# Designing a nanobody against an HTH merR-type domain-containing protein

Target, an HTH merR-type domain-containing protein from Polyangiaceae: MYYAGNATKITGLSYRQLDNVVRNRLLQPSRGAAHGRGTVRGFSERDLIALRLVKELLDAGHRLSPFMHMIRYVQHGRGLPPLDQLDGKVLVSNGREAHVVDGAKMNLSGTLQTRRMLHVVDLGAAAGHVHHRIQQVARKPK

Starting nanobody binder, numbered sequentially along the chain: DVQLVESGGGLVQPGGSLRLSCAASESISGINLLAWYRQGPGEQRELVAVILRSGKTLYADSVKGRFTISRDNAKNMVYLLMSNLRPEDTAVYYCNRNSLAPWGQGTQVTVSS

In silico complex, binder last:
């Protein structure tokens, strides 16, 4: 479980960006809303990976709404591989479904039935960044 | 919005090669993901290849080993090198980012003997 101070350090979001995401209900921390006042938010590792994807999308100038199903899939989706096995994995979504695919295969039969644009995200890179930063934060003096 | 313009299509014999280009109206260095799609006659648009800001690439099974996607951030260009072309590669090819940007006109590739 990670609080807002470490969540910003791990994901690269500013406090303002993180607050906007939570207040606008784009992503809710897995452990924060039921147990604290509005200033204490507990983020899981899956939450942090999802927030890292948000950081990357915002840096690229994307609107988040087309990606929210994919973001929630990273947070709570049942098909997600174990977090230490995400290297080389890509997340693909048409806005209604999200799937994790191996970088060597792109047969997306569920998403091929739609006229909506397919969205792809480097899930392995986001997870690797988060894992690296978690280790650095766990060693933090002060 | 970033505007993307495709070019480089044409008529080619089976087994031939083409390089498609995608020129961006703005810097692509901050765009995490760029992709090529195609739509054959009477078919749905399908994802062909993806390149990430990290340099990682992904390919549809139907083109793996024959097509190579690349990006040149300094020139704001994305490329698709197509080799060993087959009649089933005949399609209009589109470059896009995973955003709400409209599709461009595309570039026609026709593989016919």

All structures and binding changes here are a model's predictions, not measurements.

## Step 1: T57Y + R97D

Binder Thr57 in CDR2 becomes aromatic, and Arg97 in CDR3 reverses its charge. The starting design has no reliable pose, so neither has known contacts.

The variant probably underperforms the start in silico. It cannot be placed reliably either, leaving no contacts to explain the difference. The start remains the running best.

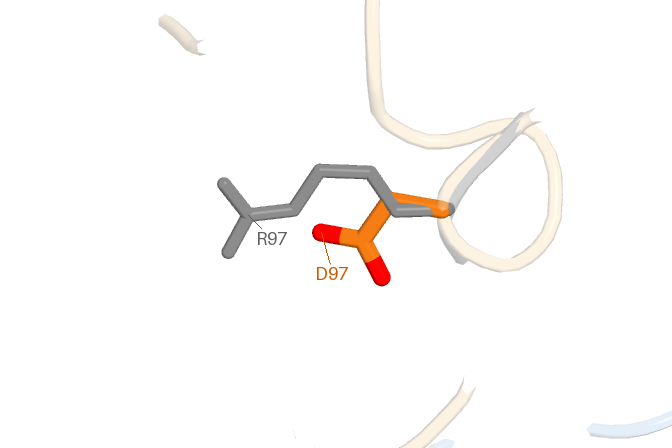
R97D with the old binder overlaid on the new pose; old side chains are gray, new ones orange and target residues blue, though none is near enough to draw here. In every panel, a dashed line is a polar contact in that particular model; only those that persist from model to model count as bonds in the text.

## Step 2: L52F + N98Q

Binder Leu52 in CDR2 gains a ring, and Asn98 in CDR3 lengthens by one carbon. Their original contacts are likewise unknown.

In silico, the pair outperforms the start by a wide margin and becomes the running best. Phe52 lies against target strand residues Val90, Val120, Val121 and Asp122. Gln98 contacts target Phe67 and His119 and hydrogen-bonds to the backbone of Val120, against which it also rests. A ring on a valine-rich surface and a longer-reaching amide plausibly anchor the binder, though their shares cannot be separated.

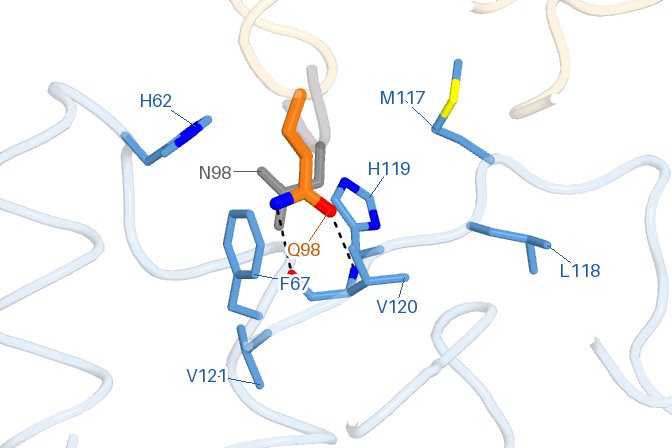
N98Q beside target Phe67, His119 and Val120.

## Step 3: K56R + L58A

In CDR2, binder Lys56 rests on target Gly88 and forms a salt bridge with Asp122. Leu58 covers target Val90, Met106 and Leu108.

This variant heavily underperforms the running best in silico and is discarded. No dependable pose remains. Arginine preserves the charge, so shortening Leu58 over a hydrophobic patch is the likelier cause, although the bulkier guanidinium group may also matter.

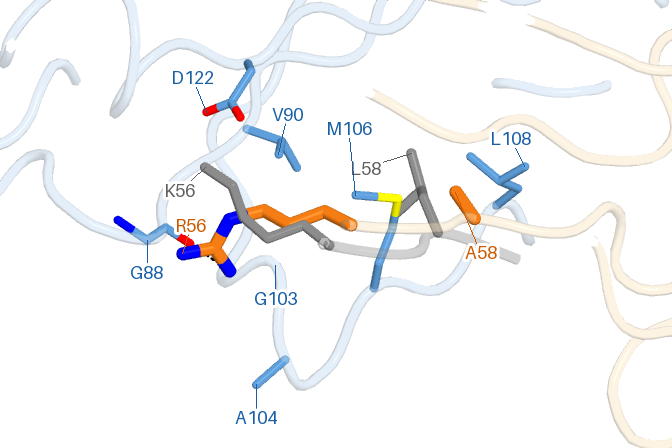
K56R + L58A near target Gly88, Val90, Met106, Leu108 and Asp122.

## Step 4: S54Y + Y59F

Binder Ser54 in CDR2 only grazes target Asp122. Tyr59 leans on target Met106 and makes a main-chain hydrogen bond with the backbone of Leu108.

The result underperforms sharply in silico, and neither mutation is kept. The binder's placement becomes uncertain. Phenylalanine could still make the backbone bond, so crowding at position 54 is one possibility, but the loss of Tyr59's hydroxyl cannot be excluded.

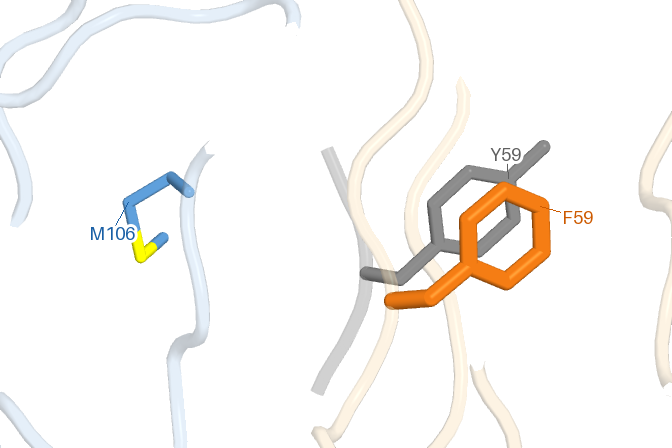
Y59F beside target Met106.

## Step 5: N32Y + L100M

Binder Asn32 in CDR1 makes slight contact with target Glu56, while Leu100 in CDR3 rests against target His62.

Together the mutations strongly outperform the running best in silico, and both are carried forward. Tyr32 spans target helix residues Glu56 and Ala60 and strand residue Val121, and hydrogen-bonds to the backbone of Asp122. Met100 keeps the His62 contact, and binder Ser54 gains a hydrogen bond to Asp122. The new contacts suggest that tyrosine contributes most by bridging helix and strand, but it is not tested alone.

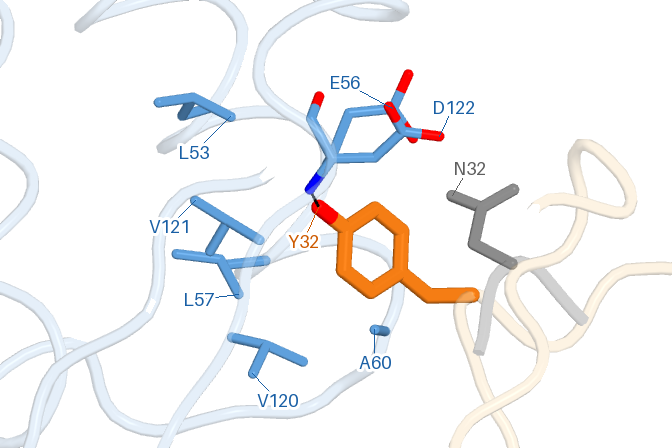
N32Y among target Glu56, Ala60, Val121 and Asp122.

## Step 6: Y32R + V50F

Binder Tyr32 links target Glu56, Ala60, Val121 and the Asp122 backbone. Val50 in CDR2 sits against target Val120.

The design underperforms badly in silico and is dropped. It has no trustworthy pose. Although acidic residues lie nearby, arginine may be a poor substitute for the ring, and phenylalanine may overfill the space at position 50.

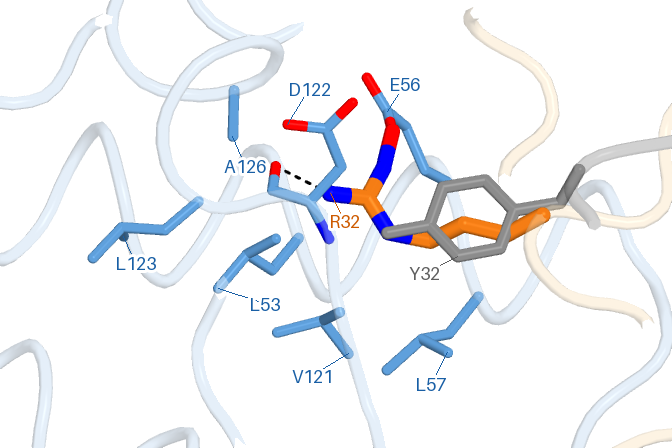
Y32R near target Glu56, Val121 and Asp122.

## Step 7: K56Y + M100Y

In the running best, binder Lys56 lies along target Gly88 and Val90, and Met100 meets target His62.

With two added tyrosines, the binder underperforms by a large margin in silico, so both are rejected. Tyr56 keeps only Val90. Tyr100 trades His62 for contact with target Pro66 and a hydrogen bond to Ser65, while binder Leu33 settles against target Val120. These gains apparently fail to replace what the flexible side chains provide.

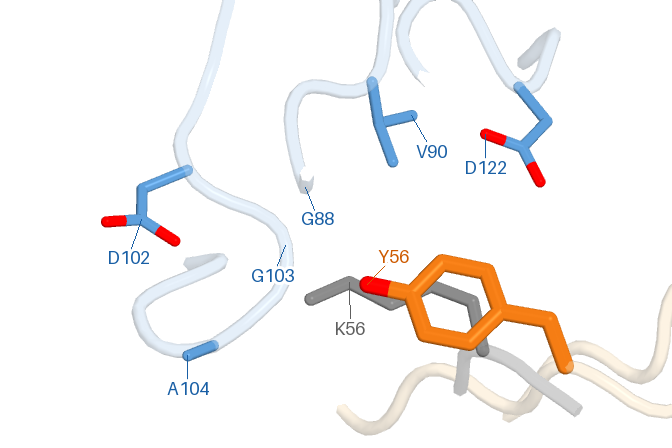
K56Y near target Gly88, Val90 and Asp122.

## Step 8: L58A + Y59H

Binder Leu58 now fits among target Val90, Gly103, Met106 and Val120. Tyr59 merely brushes target Met106 and Leu108.

In silico, this combination greatly underperforms, and the running best stands. Ala58 reaches Gly103 and Met106 but neither valine, and His59 only skims Met106. As in step 3, alanine probably leaves a hydrophobic space unfilled, though it again has a partner mutation.

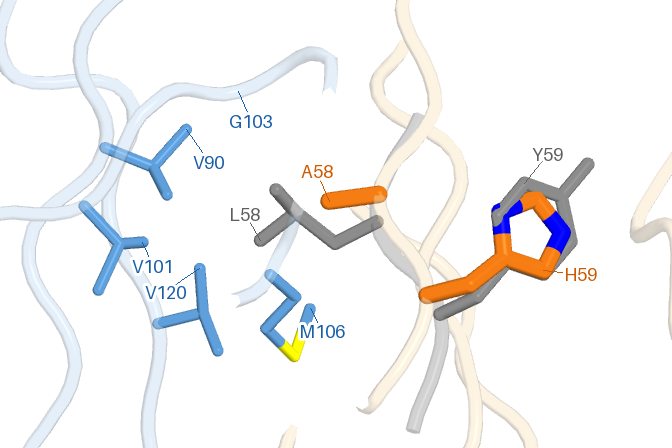
L58A + Y59H beside target Val90, Gly103, Met106 and Val120.

## Step 9: L58K + Q98W

Binder Leu58 occupies the patch around target Val90 and Val120. Gln98 contacts target His62, Phe67 and His119 and bonds to the Val120 backbone.

The variant underperforms severely in silico and is set aside. The model finds no convincing pose. Either mutation could be responsible, since lysine brings charge to a nonpolar patch and tryptophan replaces a slender amide with a large double ring.

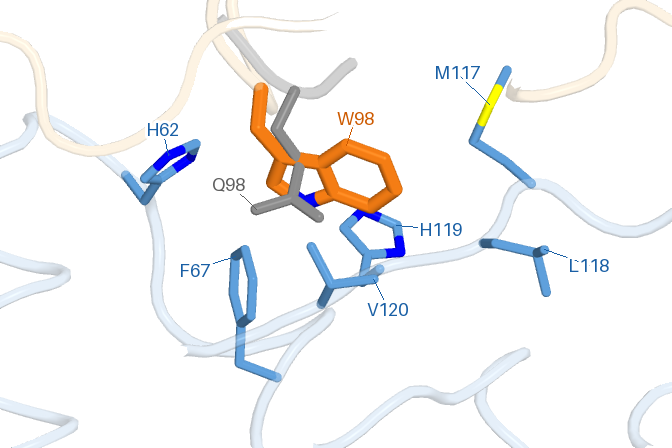
Q98W near target His62, Phe67, His119 and Val120, with the variant overlaid on the earlier design's pose.

## Step 10: S54H + Q98M

Both binder residues make hydrogen bonds, Ser54 with target Asp122 and Gln98 with the target's Val120 backbone.

Replacing them gives a design that far underperforms in silico and is not retained. His54 still bonds to Asp122. Met98 keeps target Phe67 and His119 but loses His62 and the backbone bond. Binder Val50, Phe52 and Met100 also lose target Val120, Val90 and His62, respectively. Methionine is close to glutamine in size, which suggests that the amide helps position the binder, although His54 could also disturb the fit.

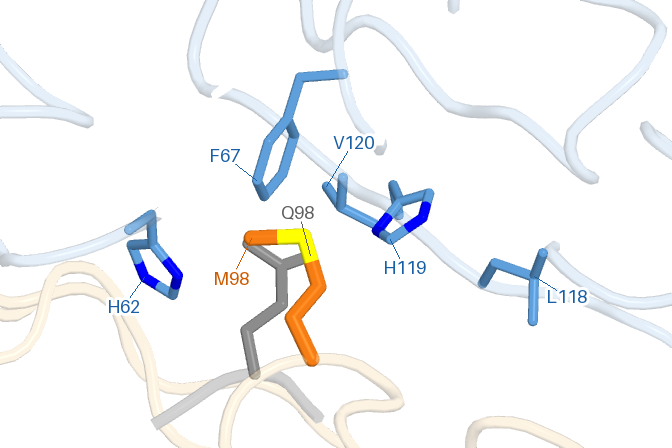
Q98M beside target Phe67, His119 and Val120.

## Step 11: Y32N + Y59V

Binder Tyr32, which bridges the target's helix and strand, returns to asparagine. Tyr59, lightly touching target Met106 and Leu108, becomes valine.

A large drop follows: the variant underperforms in silico and is discarded. Asn32 just reaches target Glu56, while Val59 keeps the same faint contacts. Binder Leu33 gains target Val120, but hydrogen bonds disappear between binder Ser54 and target Asp122 and between binder Lys64 and the target's Ala104 backbone. This largely reverses the contact gains of step 5, supporting a role for Tyr32.

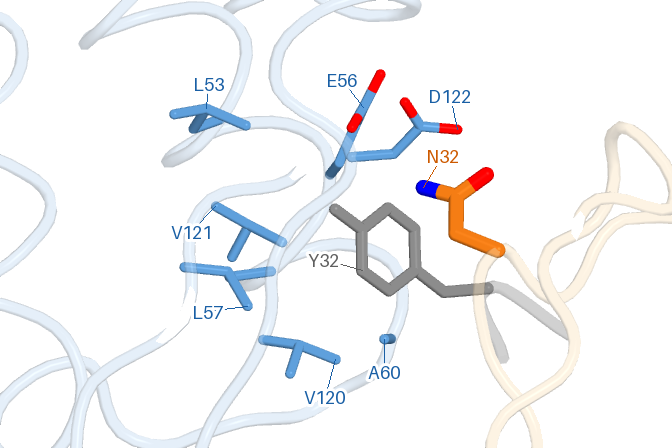
Y32N near target Glu56, Ala60, Val121 and Asp122.

## Step 12: T57R + Y59D

These CDR2 residues sit at the interface's edge, binder Thr57 grazing target Gly103 and Tyr59 grazing target Met106 and Leu108.

The variant performs about level with the running best in silico and does not replace it. Arg57 and Asp59 remain marginal, near Gly103 and Met106. Binder Tyr32, Leu47 and Lys64 lose their links to target Val121, Leu108 and Ala104, respectively, at no evident cost. The rim seems able to accommodate these charges, at least as a pair.

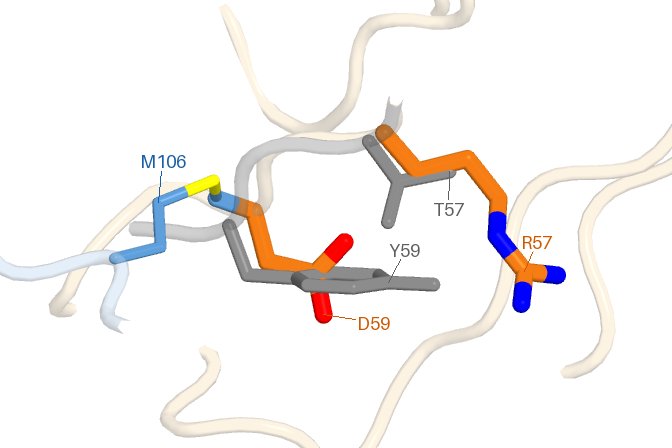
T57R + Y59D with target Met106.

## Step 13: L33R + R53H

Binder Leu33 in CDR1 lies just within reach of target Val120. Arg53 in CDR2 forms a salt bridge with target Glu56.

In silico, the pair underperforms drastically and is rejected. A reliable pose no longer emerges. Histidine, shorter and mostly neutral, is unlikely to sustain the salt bridge, while Arg33 would bring charge close to a hydrophobic strand.

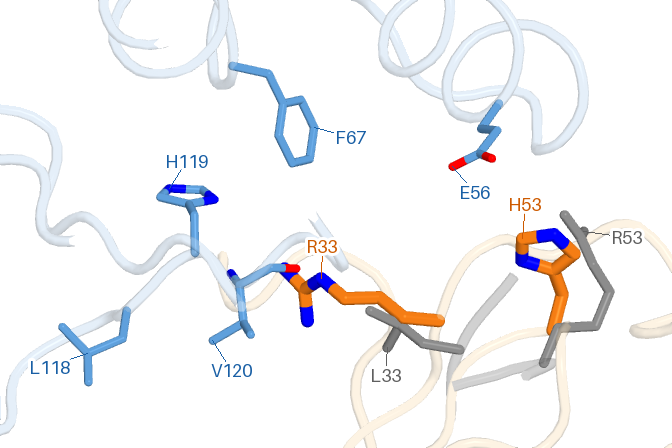
L33R + R53H near target Glu56 and Val120.

## Step 14: Y32F + L58I

Binder Tyr32 loses its hydroxyl, the likely partner of the target's Asp122 backbone. Leu58, nestled against target Val90, Gly103, Met106 and Val120, becomes its isomer.

Conservative as they are, the mutations underperform by a wide margin in silico and are dropped. The pose is too uncertain to read. The missing hydrogen bond, isoleucine's branch near the backbone, or both could be responsible.

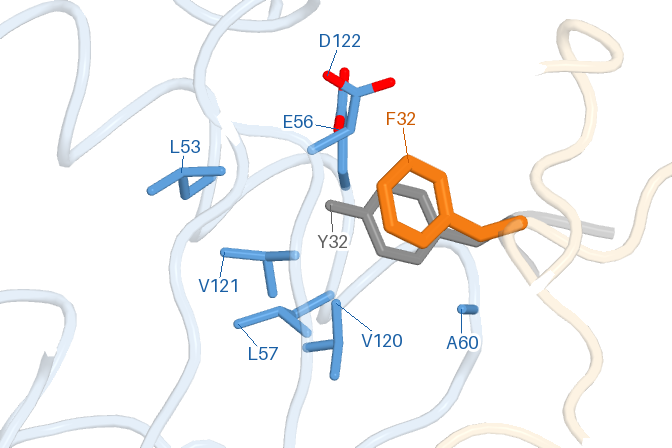
Y32F near target Glu56, Ala60, Val121 and Asp122.

## Step 15: Y59F + R97N

Binder Tyr59 has only glancing contact with target Met106 and Leu108, as does Arg97 with target Ala60 and His62.

This design plainly underperforms in silico, leaving the running best in place. Phe59 keeps both light contacts, and Asn97 keeps only His62. Binder Leu33 gains target Val120, while Ser54 loses its bond to target Asp122. That loss may contribute, but the mutated residues' own contacts explain little.

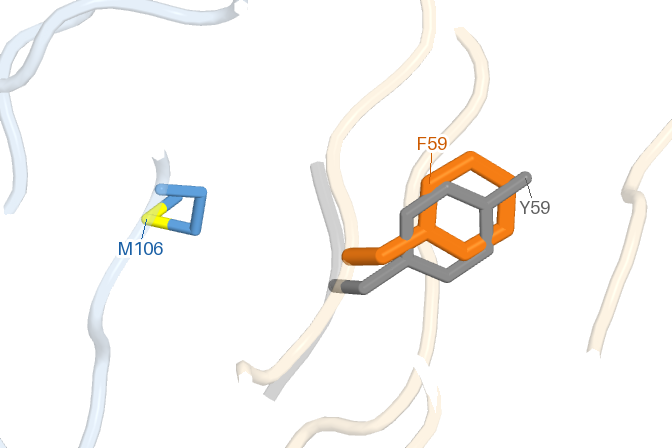
Y59F next to target Met106.

## Step 16: S54N + M100A

Binder Ser54 hydrogen-bonds to target Asp122, and Met100 lies against target His62.

The variant markedly underperforms in silico, and neither mutation survives. Asn54 hardly reaches Asp122, and Ala100 has no persistent target contact. Binder Asp61 no longer rests against target Asn107, although Leu33 gains target Val120. Weakening two separate attachment points probably accounts for the large drop.

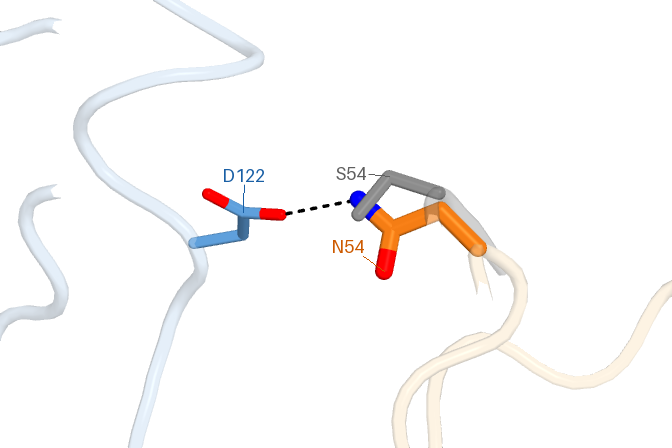
S54N beside target Asp122.

## Step 17: R53N + L58Y

Binder Arg53 pairs with the charge of target Glu56, and Leu58 contacts target Val90, Gly103, Met106 and Val120.

In silico, the design underperforms by a long way and is not adopted. Asn53 loses the salt bridge and only brushes target Ala60, while Tyr58 keeps every contact except Val120. Binder Tyr32 gains target His62 and Leu33 gains Val120, but Val50, Ser54 and Met100 lose their usual partners. The missing charge and larger ring plausibly shift the binder out of register.

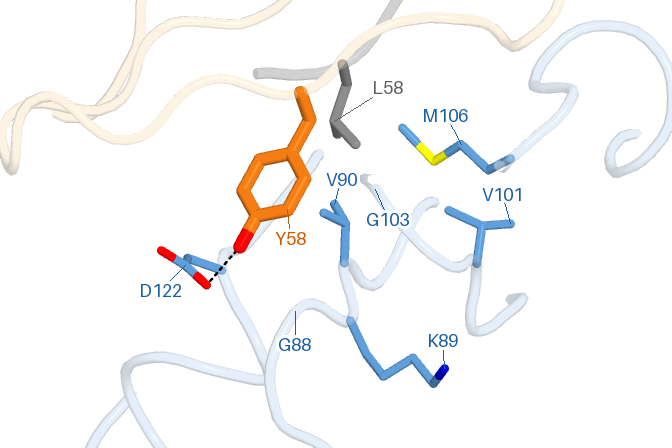
L58Y among target Val90, Gly103 and Met106.

## What the target favors

The best design comes from step 5 and carries N32Y + L52F + N98Q + L100M. It far outperforms the start in silico, and its predicted interface is moderately confident.

Final sequence: DVQLVESGGGLVQPGGSLRLSCAASESISGIYLLAWYRQGPGEQRELVAVIFRSGKTLYADSVKGRFTISRDNAKNMVYLLMSNLRPEDTAVYYCNRQSMAPWGQGTQVTVSS

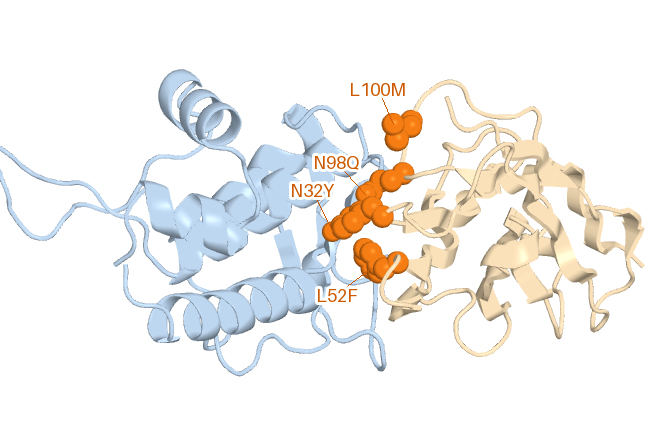
The final complex, with the target pale blue, the binder pale orange and side chains that differ from the start as orange spheres.

The predictions favor hydrophobic cover for the target's strand surface around Val90, Val120 and Val121, supplied by binder Phe52, Leu58 and Val50. They also favor side chains that reach the target's backbone: binder Tyr32 bonds to Asp122 while bridging to the helix, and Gln98 bonds to Val120.

Around this core, the favored binder has positive Arg53 opposite target Glu56, small polar Ser54 at target Asp122, flexible Lys56 along target Gly88 and Val90, and Met100 against target His62. The binder's framework extends the interface, with Tyr37 and Trp103 on target Met117, Leu47 and Ala60 on target Leu108, and Asp61 and Lys64 bonding to target Asn107 and Ala104.

The predictions argue against shrinking, enlarging, reshaping or charging binder Leu58, removing the hydrogen-bonding groups at 32 and 98, giving up the charge at 53, and adding bulk at 50, 54 or 56. Only positions 57 and 59 accept substitution without an evident predicted cost, and only in one pairing. Because every mutation is tested with a partner, each positional preference remains an inference.